# Mutating a minibinder against YbeY

The target is endoribonuclease YbeY from Jonquetella anthropi, and the binder is an 82-residue miniprotein. All structures and binding effects here are model predictions and should not be taken as experimental findings.

Target sequence: MKVSLAWEKSEAGGLLEEWLASHQGDLSCVLEELYRENFPESSGWDELEISLQFLDEEAMAALNGQYRGENRPTDVLSFPLWENDGHLELPPAGGVLPLGDLVFCRPVLDANAAAAGTSVQSELALLLAHGALHLIAWDHDTEERRAAMWAVQERYRQRILERAGACVKEG

Starting binder: MSPEALKALKILARFLSFYLRRRFRGIRIRFYPRRTPDGEEVFVAEVELEDAEDLEELEEILKRYRRIFRRPGRVYFIVRIR

Structure prediction before any mutation:
Amino acid sequence: MKVSLAWEKSEAGGLLEEWLASHQGDLSCVLEELYRENFPESSGWDELEISLQFLDEEAMAALNGQYRGENRPTDVLSFPLWENDGHLELPPAGGVLPLGDLVFCRPVLDANAAAAGTSVQSELALLLAHGALHLIAWDHDTEERRAAMWAVQERYRQRILERAGACVKEG
Amino acid sequence: MSPEALKALKILARFLSFYLRRRFRGIRIRFYPRRTPDGEEVFVAEVELEDAEDLEELEEILKRYRRIFRRPGRVYFIVRIR
């Protein structure tokens, strides 16, 4: 099973879109490992597809207002296609399974990175791993599920950065 | 429908359009608000499919996106084959 990332070029993602394009192969490989370990049903498909979207603050605030009741931007929103009431309802196996959309707001990621003293690439890596788990109906509505999800997403954030960091020398 | 809900529907329509154009060759998609005879404002998504053999897959995807769209507002899908 392979993972593919698809996004439409925009100005909203800025340098993060360039980073994604430069490291798409490494990101796909890490996400394949994530799904092999945490999504056993994935063996039924040749490919899992994730759509990535970038929005400015105004657009994200509109979306966040409708889905979370907060009329302000947030760092990420996830739209899993096959989730229903906390469970996956997958189509017949075979071929390409589109998992859904992950929607990012770069200005919020920039602010979070600055506050945490980390790179914006580290923030995106965390949210990619986090979003990948949400697309297969993982949730953090209890303390135990939150801790488990945090552990997995942190491990895969590190694996993403190790691969991307190993490839960047002069930047 | 509120202006905020309409804006959210337009954003989600853009996400759906991006997926559909990548998946279905020659597909055409249009989105617009419409007022029913009862005065209710709804969002209409017209989808023109070039190849009839893609219809079953298209309808399954639209069924899933209809649930996503439901939070901001009511959406009607009109599917045609060219």

The binder sits on the target using two helices. On the first, Ile11, Leu12 and Phe15 cover a hydrophobic patch around target Leu55, Leu63 and Phe79, while Lys7 and Arg22 form salt bridges with target Glu58 and Glu49. On the second, Arg64 and Tyr65 lie against target Leu81, and Ile68, Arg71 and Pro72 gather around target Tyr67.

Each candidate mutates the running best, initially this design, and is compared with it.

## Candidate 1

The predicted effect of p.Glu4Thr/p.Leu12Val/p.Phe69Leu/p.Pro72His on target engagement is a large reduction. No reliable pose emerges. Binder Leu12 had rested on target Leu63, Tyr67 and Phe79, and the shorter valine may fall short of them. Pro72 also had steady contacts, while Glu4 and Phe69 only grazed the target, but no single mutation can be blamed.

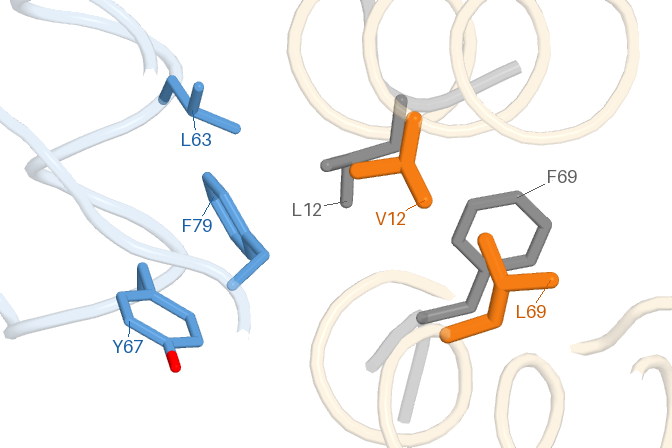
Binder p.Leu12Val and p.Phe69Leu near target Leu63, Tyr67 and Phe79, with old side chains gray, new ones orange and target residues blue. Throughout, dashed lines are the polar contacts of just the one model drawn; a bond that most other predictions lack is treated as absent in the text.

## Candidate 2

Following p.Ala5Asn/p.Tyr19Val/p.Tyr65Trp, the modelled complex is much less stable, and the binder's placement is uncertain. Binder Ala5 was peripheral, but Tyr19 touched target Pro98 and Tyr65 hydrogen-bonded to target Asp101. Valine shortens the first tyrosine's reach and tryptophan lacks the second's hydroxyl, so either could contribute.

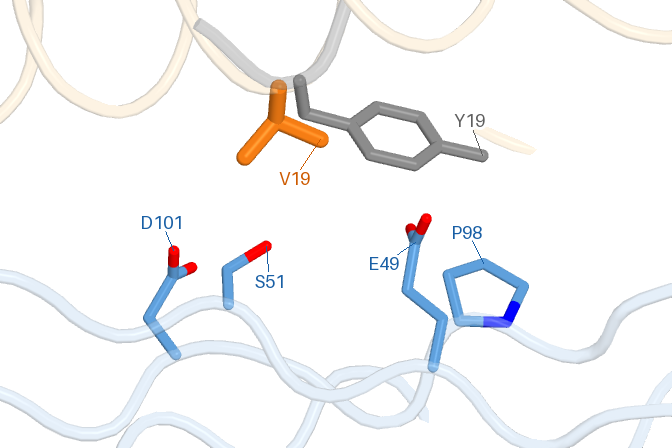
Binder p.Tyr19Val, overlaid on the earlier pose, near target Glu49, Ser51, Pro98 and Asp101.

## Candidate 3

For p.Phe15Leu/p.Phe18Lys/p.Arg64Lys/p.Arg67Met, the computed verdict is a heavy loss, with no dependable pose. Binder Phe15 sat in the hydrophobic patch, Phe18 covered target Ala6, Trp7 and Glu8, and Arg64 paired with target Glu89. Replacing the Phe18 ring with a charged chain may be costly, though it is not tested alone.

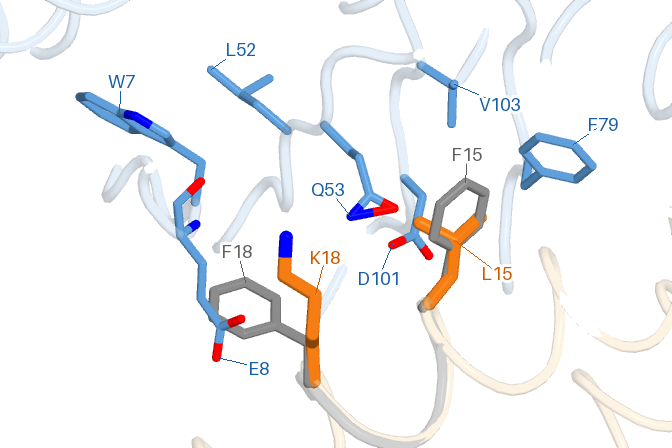
Binder p.Phe15Leu and p.Phe18Lys with target residues including Trp7, Glu8, Gln53 and Val103.

## Candidate 4

With p.Leu12Lys/p.Phe15Ala/p.Phe18Ala/p.Phe69Met, predicted engagement falls far below the running best. The model cannot place the binder with confidence. The alanines strip two rings from its first helix, and lysine brings a charge to where leucine met target Leu63 and Phe79. Together they probably remove much of the hydrophobic surface that holds this helix down.

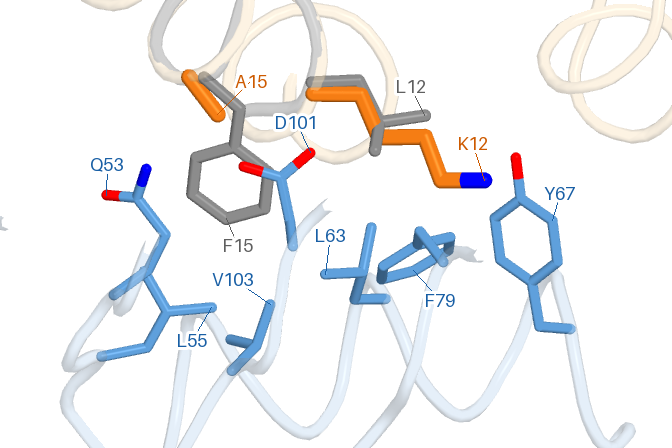
Binder p.Phe15Ala and p.Leu12Lys, overlaid on the earlier pose, near target Leu55, Leu63, Tyr67 and Phe79.

## Candidate 5

After p.Glu4Ala/p.Tyr19Glu/p.Glu60Lys/p.Arg64Ser, the complex is predicted to be far less stable and has no settled arrangement. Binder Glu60 and Arg64 both leaned on target Trp82, and serine offers much less surface. Glutamate at binder position 19 would also sit near target Glu49 and Asp101, where repulsion is plausible.

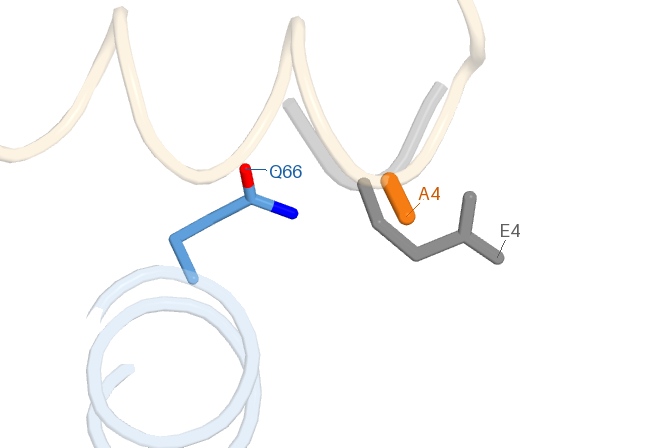
Binder p.Glu4Ala, overlaid on the earlier pose, beside target Gln66.

## Candidate 6

The modelled verdict on p.Lys7Leu/p.Phe15Tyr/p.Arg22Ile/p.Arg71Trp is a large loss. There is no trustworthy pose to inspect, but leucine and isoleucine cannot keep the salt bridges to target Glu58 and Glu49. Tyrosine adds a hydroxyl near target Leu55 and Val103, and tryptophan replaces the arginine that bonded to target Tyr67's backbone. These effects cannot be separated.

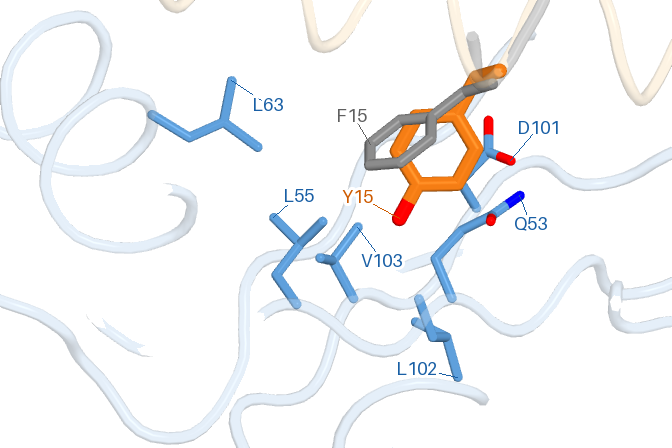
Binder p.Phe15Tyr, overlaid on the earlier pose, among target Gln53, Leu55, Leu63, Asp101 and Val103.

## Candidate 7

The expected effect of p.Ala5Val/p.Ala8Leu/p.Leu12Arg/p.Ile61Leu on engagement is a steep drop, leaving the pose unresolved. Binder Ala8 lay against target Gln66, where leucine may not fit, and Arg12 would push a charge into the hydrophobic patch. The mutations at binder positions 5 and 61 look milder, though that is inference.

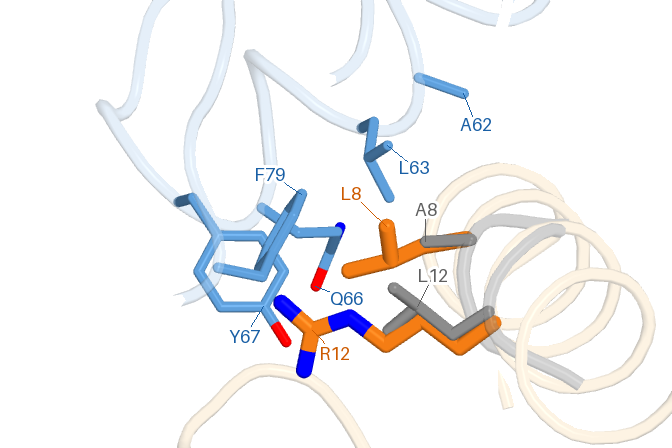
Binder p.Leu12Arg and p.Ala8Leu, overlaid on the earlier pose, near target Leu63, Gln66, Tyr67 and Phe79.

## Candidate 8

Following p.Arg22Tyr, the computed complex is much less stable. This mutation alone is enough to leave the binder without a reliable pose. Its Arg22 touched target Ala6 and formed a salt bridge with target Glu49. Tyrosine is neutral and stiffer, which suggests that this site depends on a long, flexible, positive side chain.

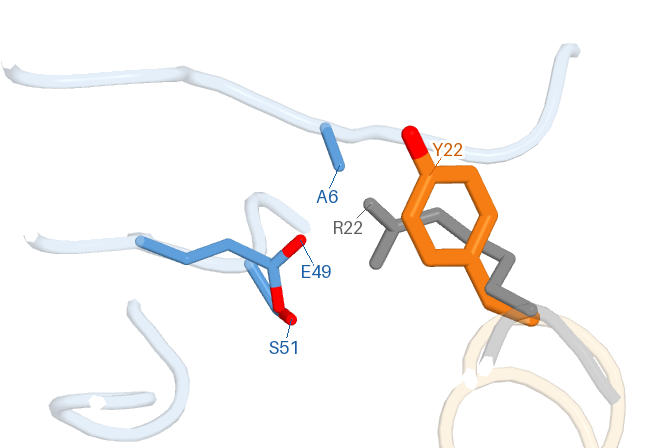
Binder p.Arg22Tyr, overlaid on the earlier pose, near target Ala6, Glu49 and Ser51.

## Candidate 9

For p.Lys7Glu/p.Phe15Leu/p.Arg67Lys, the predicted verdict is neutral. Binder Glu7 still touches target Ala62, but the salt bridge to target Glu58 goes, as does the one between binder Arg64 and target Glu89. Binder Leu15 trades target Leu55 and Leu63 for Phe79 while keeping Gln53, Asp101 and Val103, and binder Lys67 remains marginal.

Leucine can apparently serve at position 15, so it probably does not explain candidate 3 by itself. The running best is unchanged.

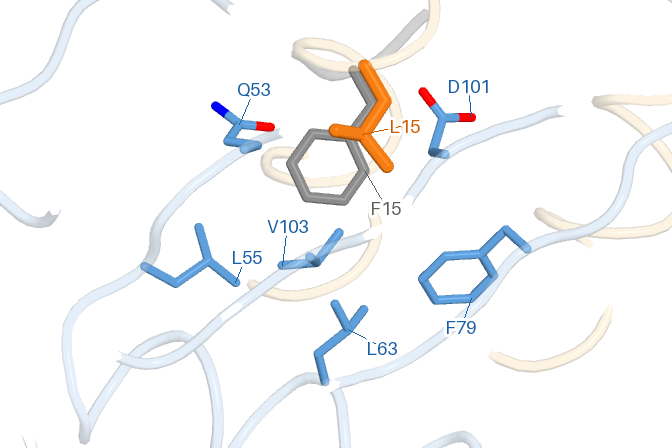
Binder p.Phe15Leu among target Gln53, Leu55, Leu63, Phe79, Asp101 and Val103.

## Candidate 10

With p.Lys7Val/p.Arg64Tyr/p.Ile68Asp, modelled engagement is greatly reduced, and no convincing pose remains. Binder Lys7 and Arg64 lose their charges, although candidate 9 managed without their salt bridges. Likelier suspects are aspartate replacing the isoleucine against target Phe79, or a tyrosine ring crowding target Leu81 and Trp82.

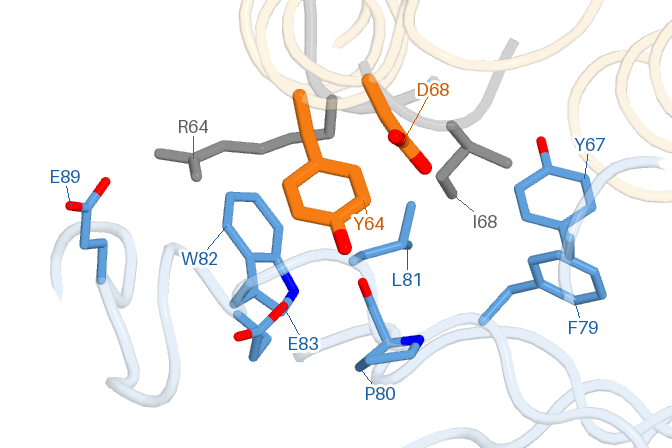
Binder p.Arg64Tyr and p.Ile68Asp, overlaid on the earlier pose, near target Tyr67, Phe79, Leu81, Trp82 and Glu89.

## Candidate 11

After p.Tyr65Gly, the complex is expected to be far less stable, with the binder's position in doubt. Binder Tyr65 laid its ring on target Leu81 and hydrogen-bonded to target Asp101. Glycine can do neither and also tends to weaken helices, so the cost may come from both the interface and the fold.

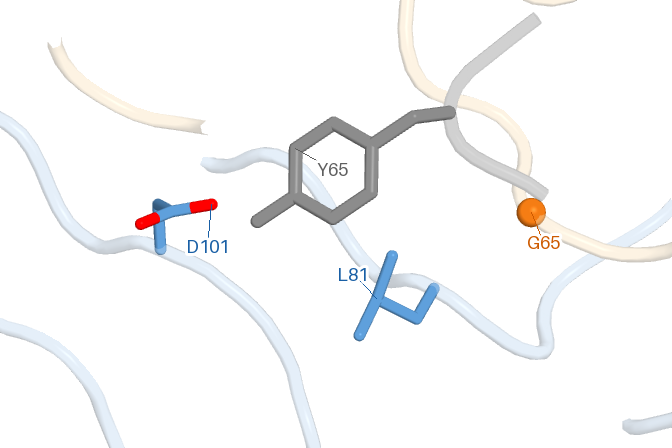
Binder p.Tyr65Gly, overlaid on the earlier pose, near target Leu81 and Asp101.

## Candidate 12

The computed verdict on p.Arg64Lys/p.Arg71Phe/p.Pro72Asn is a major loss, without a dependable pose. Lysine keeps the charge at binder position 64, but phenylalanine cannot reproduce binder Arg71's hydrogen bond to the backbone of target Tyr67. Asparagine also puts a polar group where proline met that residue. Disruption around target Tyr67 is plausible but not isolated.

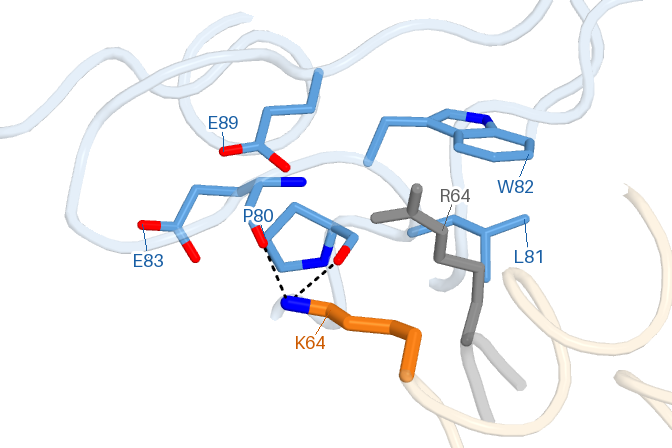
Binder p.Arg64Lys near target Pro80, Leu81, Trp82, Glu83 and Glu89.

## Candidate 13

The predicted effect of p.Tyr19Arg on target engagement is an improvement. Binder Tyr19 only rested on target Pro98. Arginine keeps that contact, forms salt bridges with target Glu49 and Asp101, hydrogen-bonds to Ser51 and the Gly100 backbone, and lies against Leu81 and Gly100.

Its long, positive side chain seems to satisfy an acidic site that tyrosine left underused, outweighing the lost contact between binder Ile61 and target Trp82. This candidate becomes the running best.

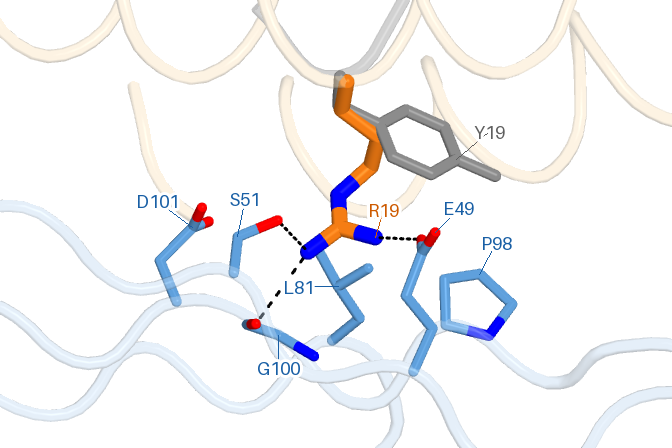
Binder p.Tyr19Arg among target Glu49, Ser51, Leu81, Pro98, Gly100 and Asp101.

## Candidate 14

Following p.Phe18Trp/p.Arg22Asn/p.Glu60Ala/p.Arg67Asp, the modelled complex is much less stable and its arrangement unclear. In the running best, binder Arg22 engages target Glu49 and Ser51, and binder Arg67 bonds to the backbone of target Glu83. Asparagine is short and neutral, while aspartate faces an acidic loop. Losing Arg22 echoes candidate 8, though the other mutations may contribute.

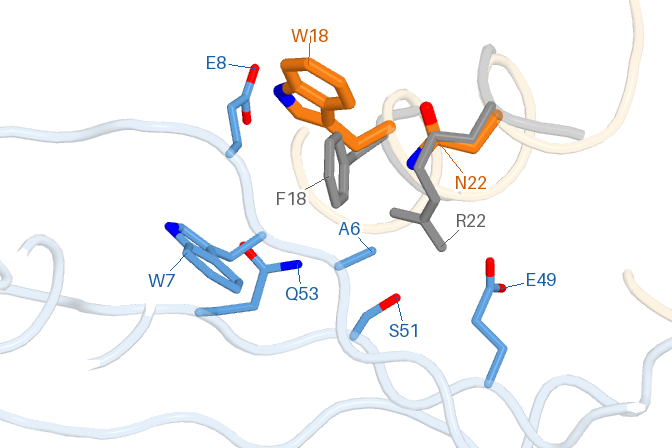
Binder p.Phe18Trp and p.Arg22Asn, overlaid on the earlier pose, near target Ala6, Trp7, Glu8, Glu49 and Ser51.

## Candidate 15

For p.Glu60Arg/p.Arg70Glu/p.Pro72Val, the predicted verdict is a gain. Binder position 60 moves its contact from target Trp82 to Pro92, Val72 touches target Gln66 and Tyr67 as proline did, and position 70 has no lasting contact before or after.

Elsewhere, binder Glu4 settles on target Gln66, and binder Ile68 swaps its backbone hydrogen bond to target Tyr67 for packing. Binder Leu12 and Phe15 lose touch with target Tyr67 and Asp101, respectively. These shifts do not clearly explain the gain. All three mutations join the running best.

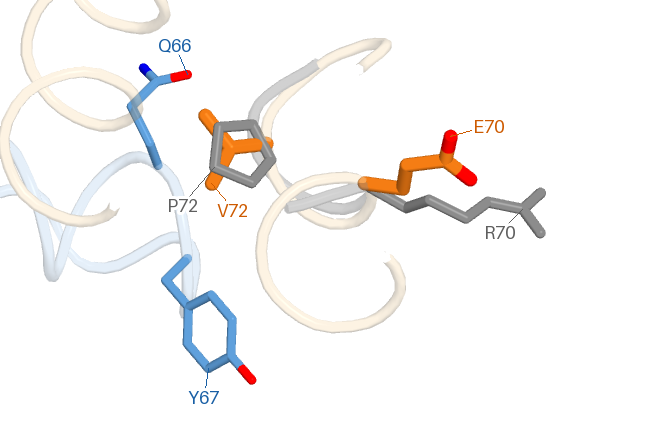
Binder p.Pro72Val and p.Arg70Glu, shown with target Gln66 and Tyr67.

## Candidate 16

With p.Glu4Leu/p.Leu6Ile/p.Leu55Phe/p.Arg64Gln, computed engagement is comparable to the running best, which stays in place. Binder Leu4 still meets target Gln66, and binder positions 6 and 55 remain off the interface. Binder Gln64 keeps target Leu81 and Trp82 but loses the Glu89 salt bridge, and binder Arg67 releases target Asn84. Packing may matter more than charge at position 64.

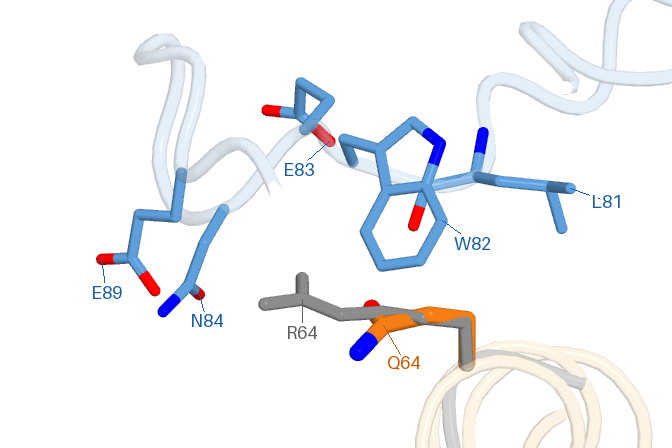
Binder p.Arg64Gln near target Leu81, Trp82, Glu83, Asn84 and Glu89.

## Candidate 17

After p.Glu4Leu/p.Asp38Gly/p.Ile68Phe/p.Tyr76Ser, the complex is predicted to be more stable. Binder Phe68 keeps target Tyr67 and Phe79 and also reaches Pro80. Binder Arg67 exchanges its hydrogen bond to target Asn84 for one to the Pro80 backbone, and the backbone of binder Val72 now bonds to target Gln66.

Binder Leu4 only brushes the target, and loop positions 38 and 76 make no steady contact. A ring filling this aromatic site is an appealing explanation, but it is not tested alone. All four mutations are carried forward.

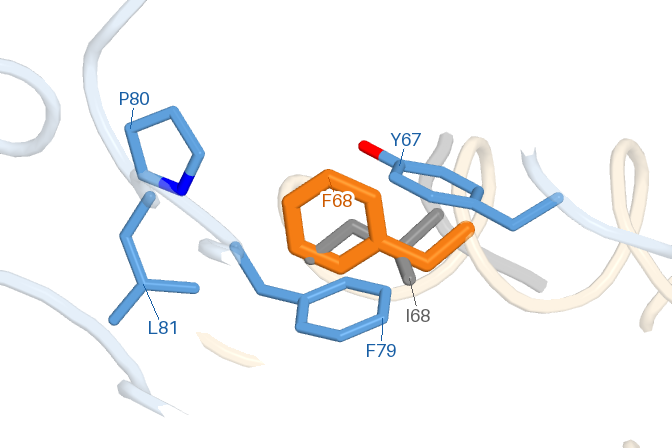
Binder p.Ile68Phe with target Tyr67, Phe79, Pro80 and Leu81.

## Candidate 18

The modelled verdict on p.Phe68Tyr is a large loss. Tyrosine hydrogen-bonds to the backbone of target Pro80, but the packing against target Tyr67, Phe79 and Pro80 disappears and the pose shifts. Binder Phe15, Arg19 and Arg60 lose their contacts with target Leu55, Ser51 and Pro92, respectively. Accommodating the added hydroxyl appears to pull the binder out of place, and the mutation is not kept.

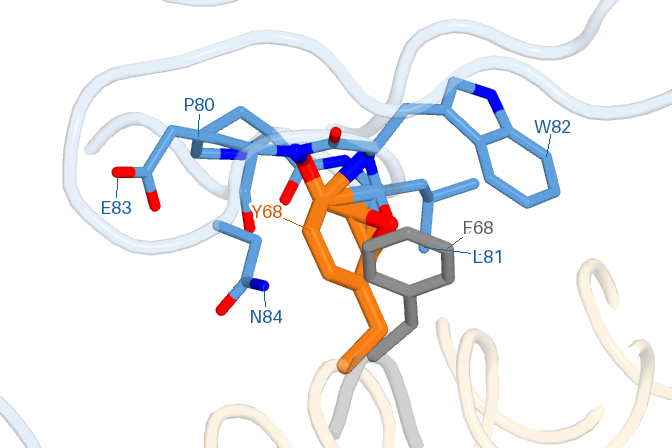
Binder p.Phe68Tyr, with the old binder overlaid on the new pose, near target Pro80, Leu81, Trp82, Glu83 and Asn84.

## The final design and what the target favors

The overall best is candidate 17, which carries p.Glu4Leu/p.Tyr19Arg/p.Asp38Gly/p.Glu60Arg/p.Ile68Phe/p.Arg70Glu/p.Pro72Val/p.Tyr76Ser. It is predicted to bind far better than the starting design, and its interface is modelled with confidence.

Final binder: MSPLALKALKILARFLSFRLRRRFRGIRIRFYPRRTPGGEEVFVAEVELEDAEDLEELERILKRYRRFFERVGRVSFIVRIR

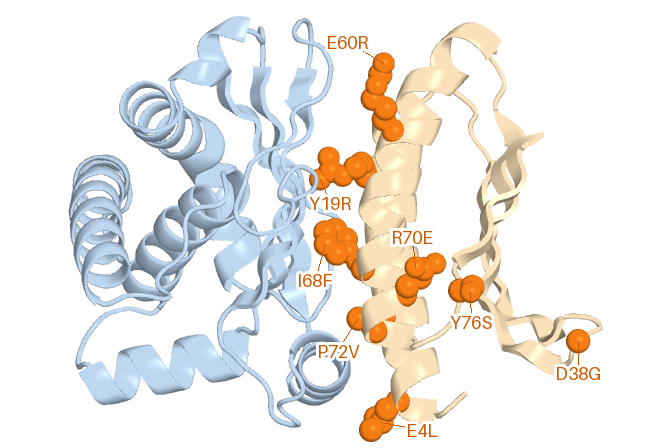
The whole final complex, with the target pale blue, the binder pale orange and side chains that differ from the start as orange spheres.

On the binder's first helix, the predictions favor hydrophobic side chains at positions 11, 12 and 15 over the patch around target Leu63, with phenylalanine or leucine at 15. Every variant that replaces Ala8, Leu12 or Phe18 fares badly, though always alongside other mutations. The clearest preference is for arginine at both 19 and 22, facing the acidic site around target Glu49 and Asp101.

On the second helix, they favor Tyr65 between target Leu81 and Asp101, and a nonpolar residue at 68, phenylalanine in the best design, against target Tyr67 and Phe79. Binder Arg71 and Val72 complete the contacts around target Tyr67. Position 64 seems to need a side chain that lies along target Leu81 and Trp82, as arginine and glutamine do, while the outer salt bridges to target Glu58 and Glu89 look dispensable.

The predictions argue against placing charges on the hydrophobic patch, replacing binder Arg22 with a neutral residue, stripping away the Tyr65 side chain, or adding a hydroxyl to the ring at position 68.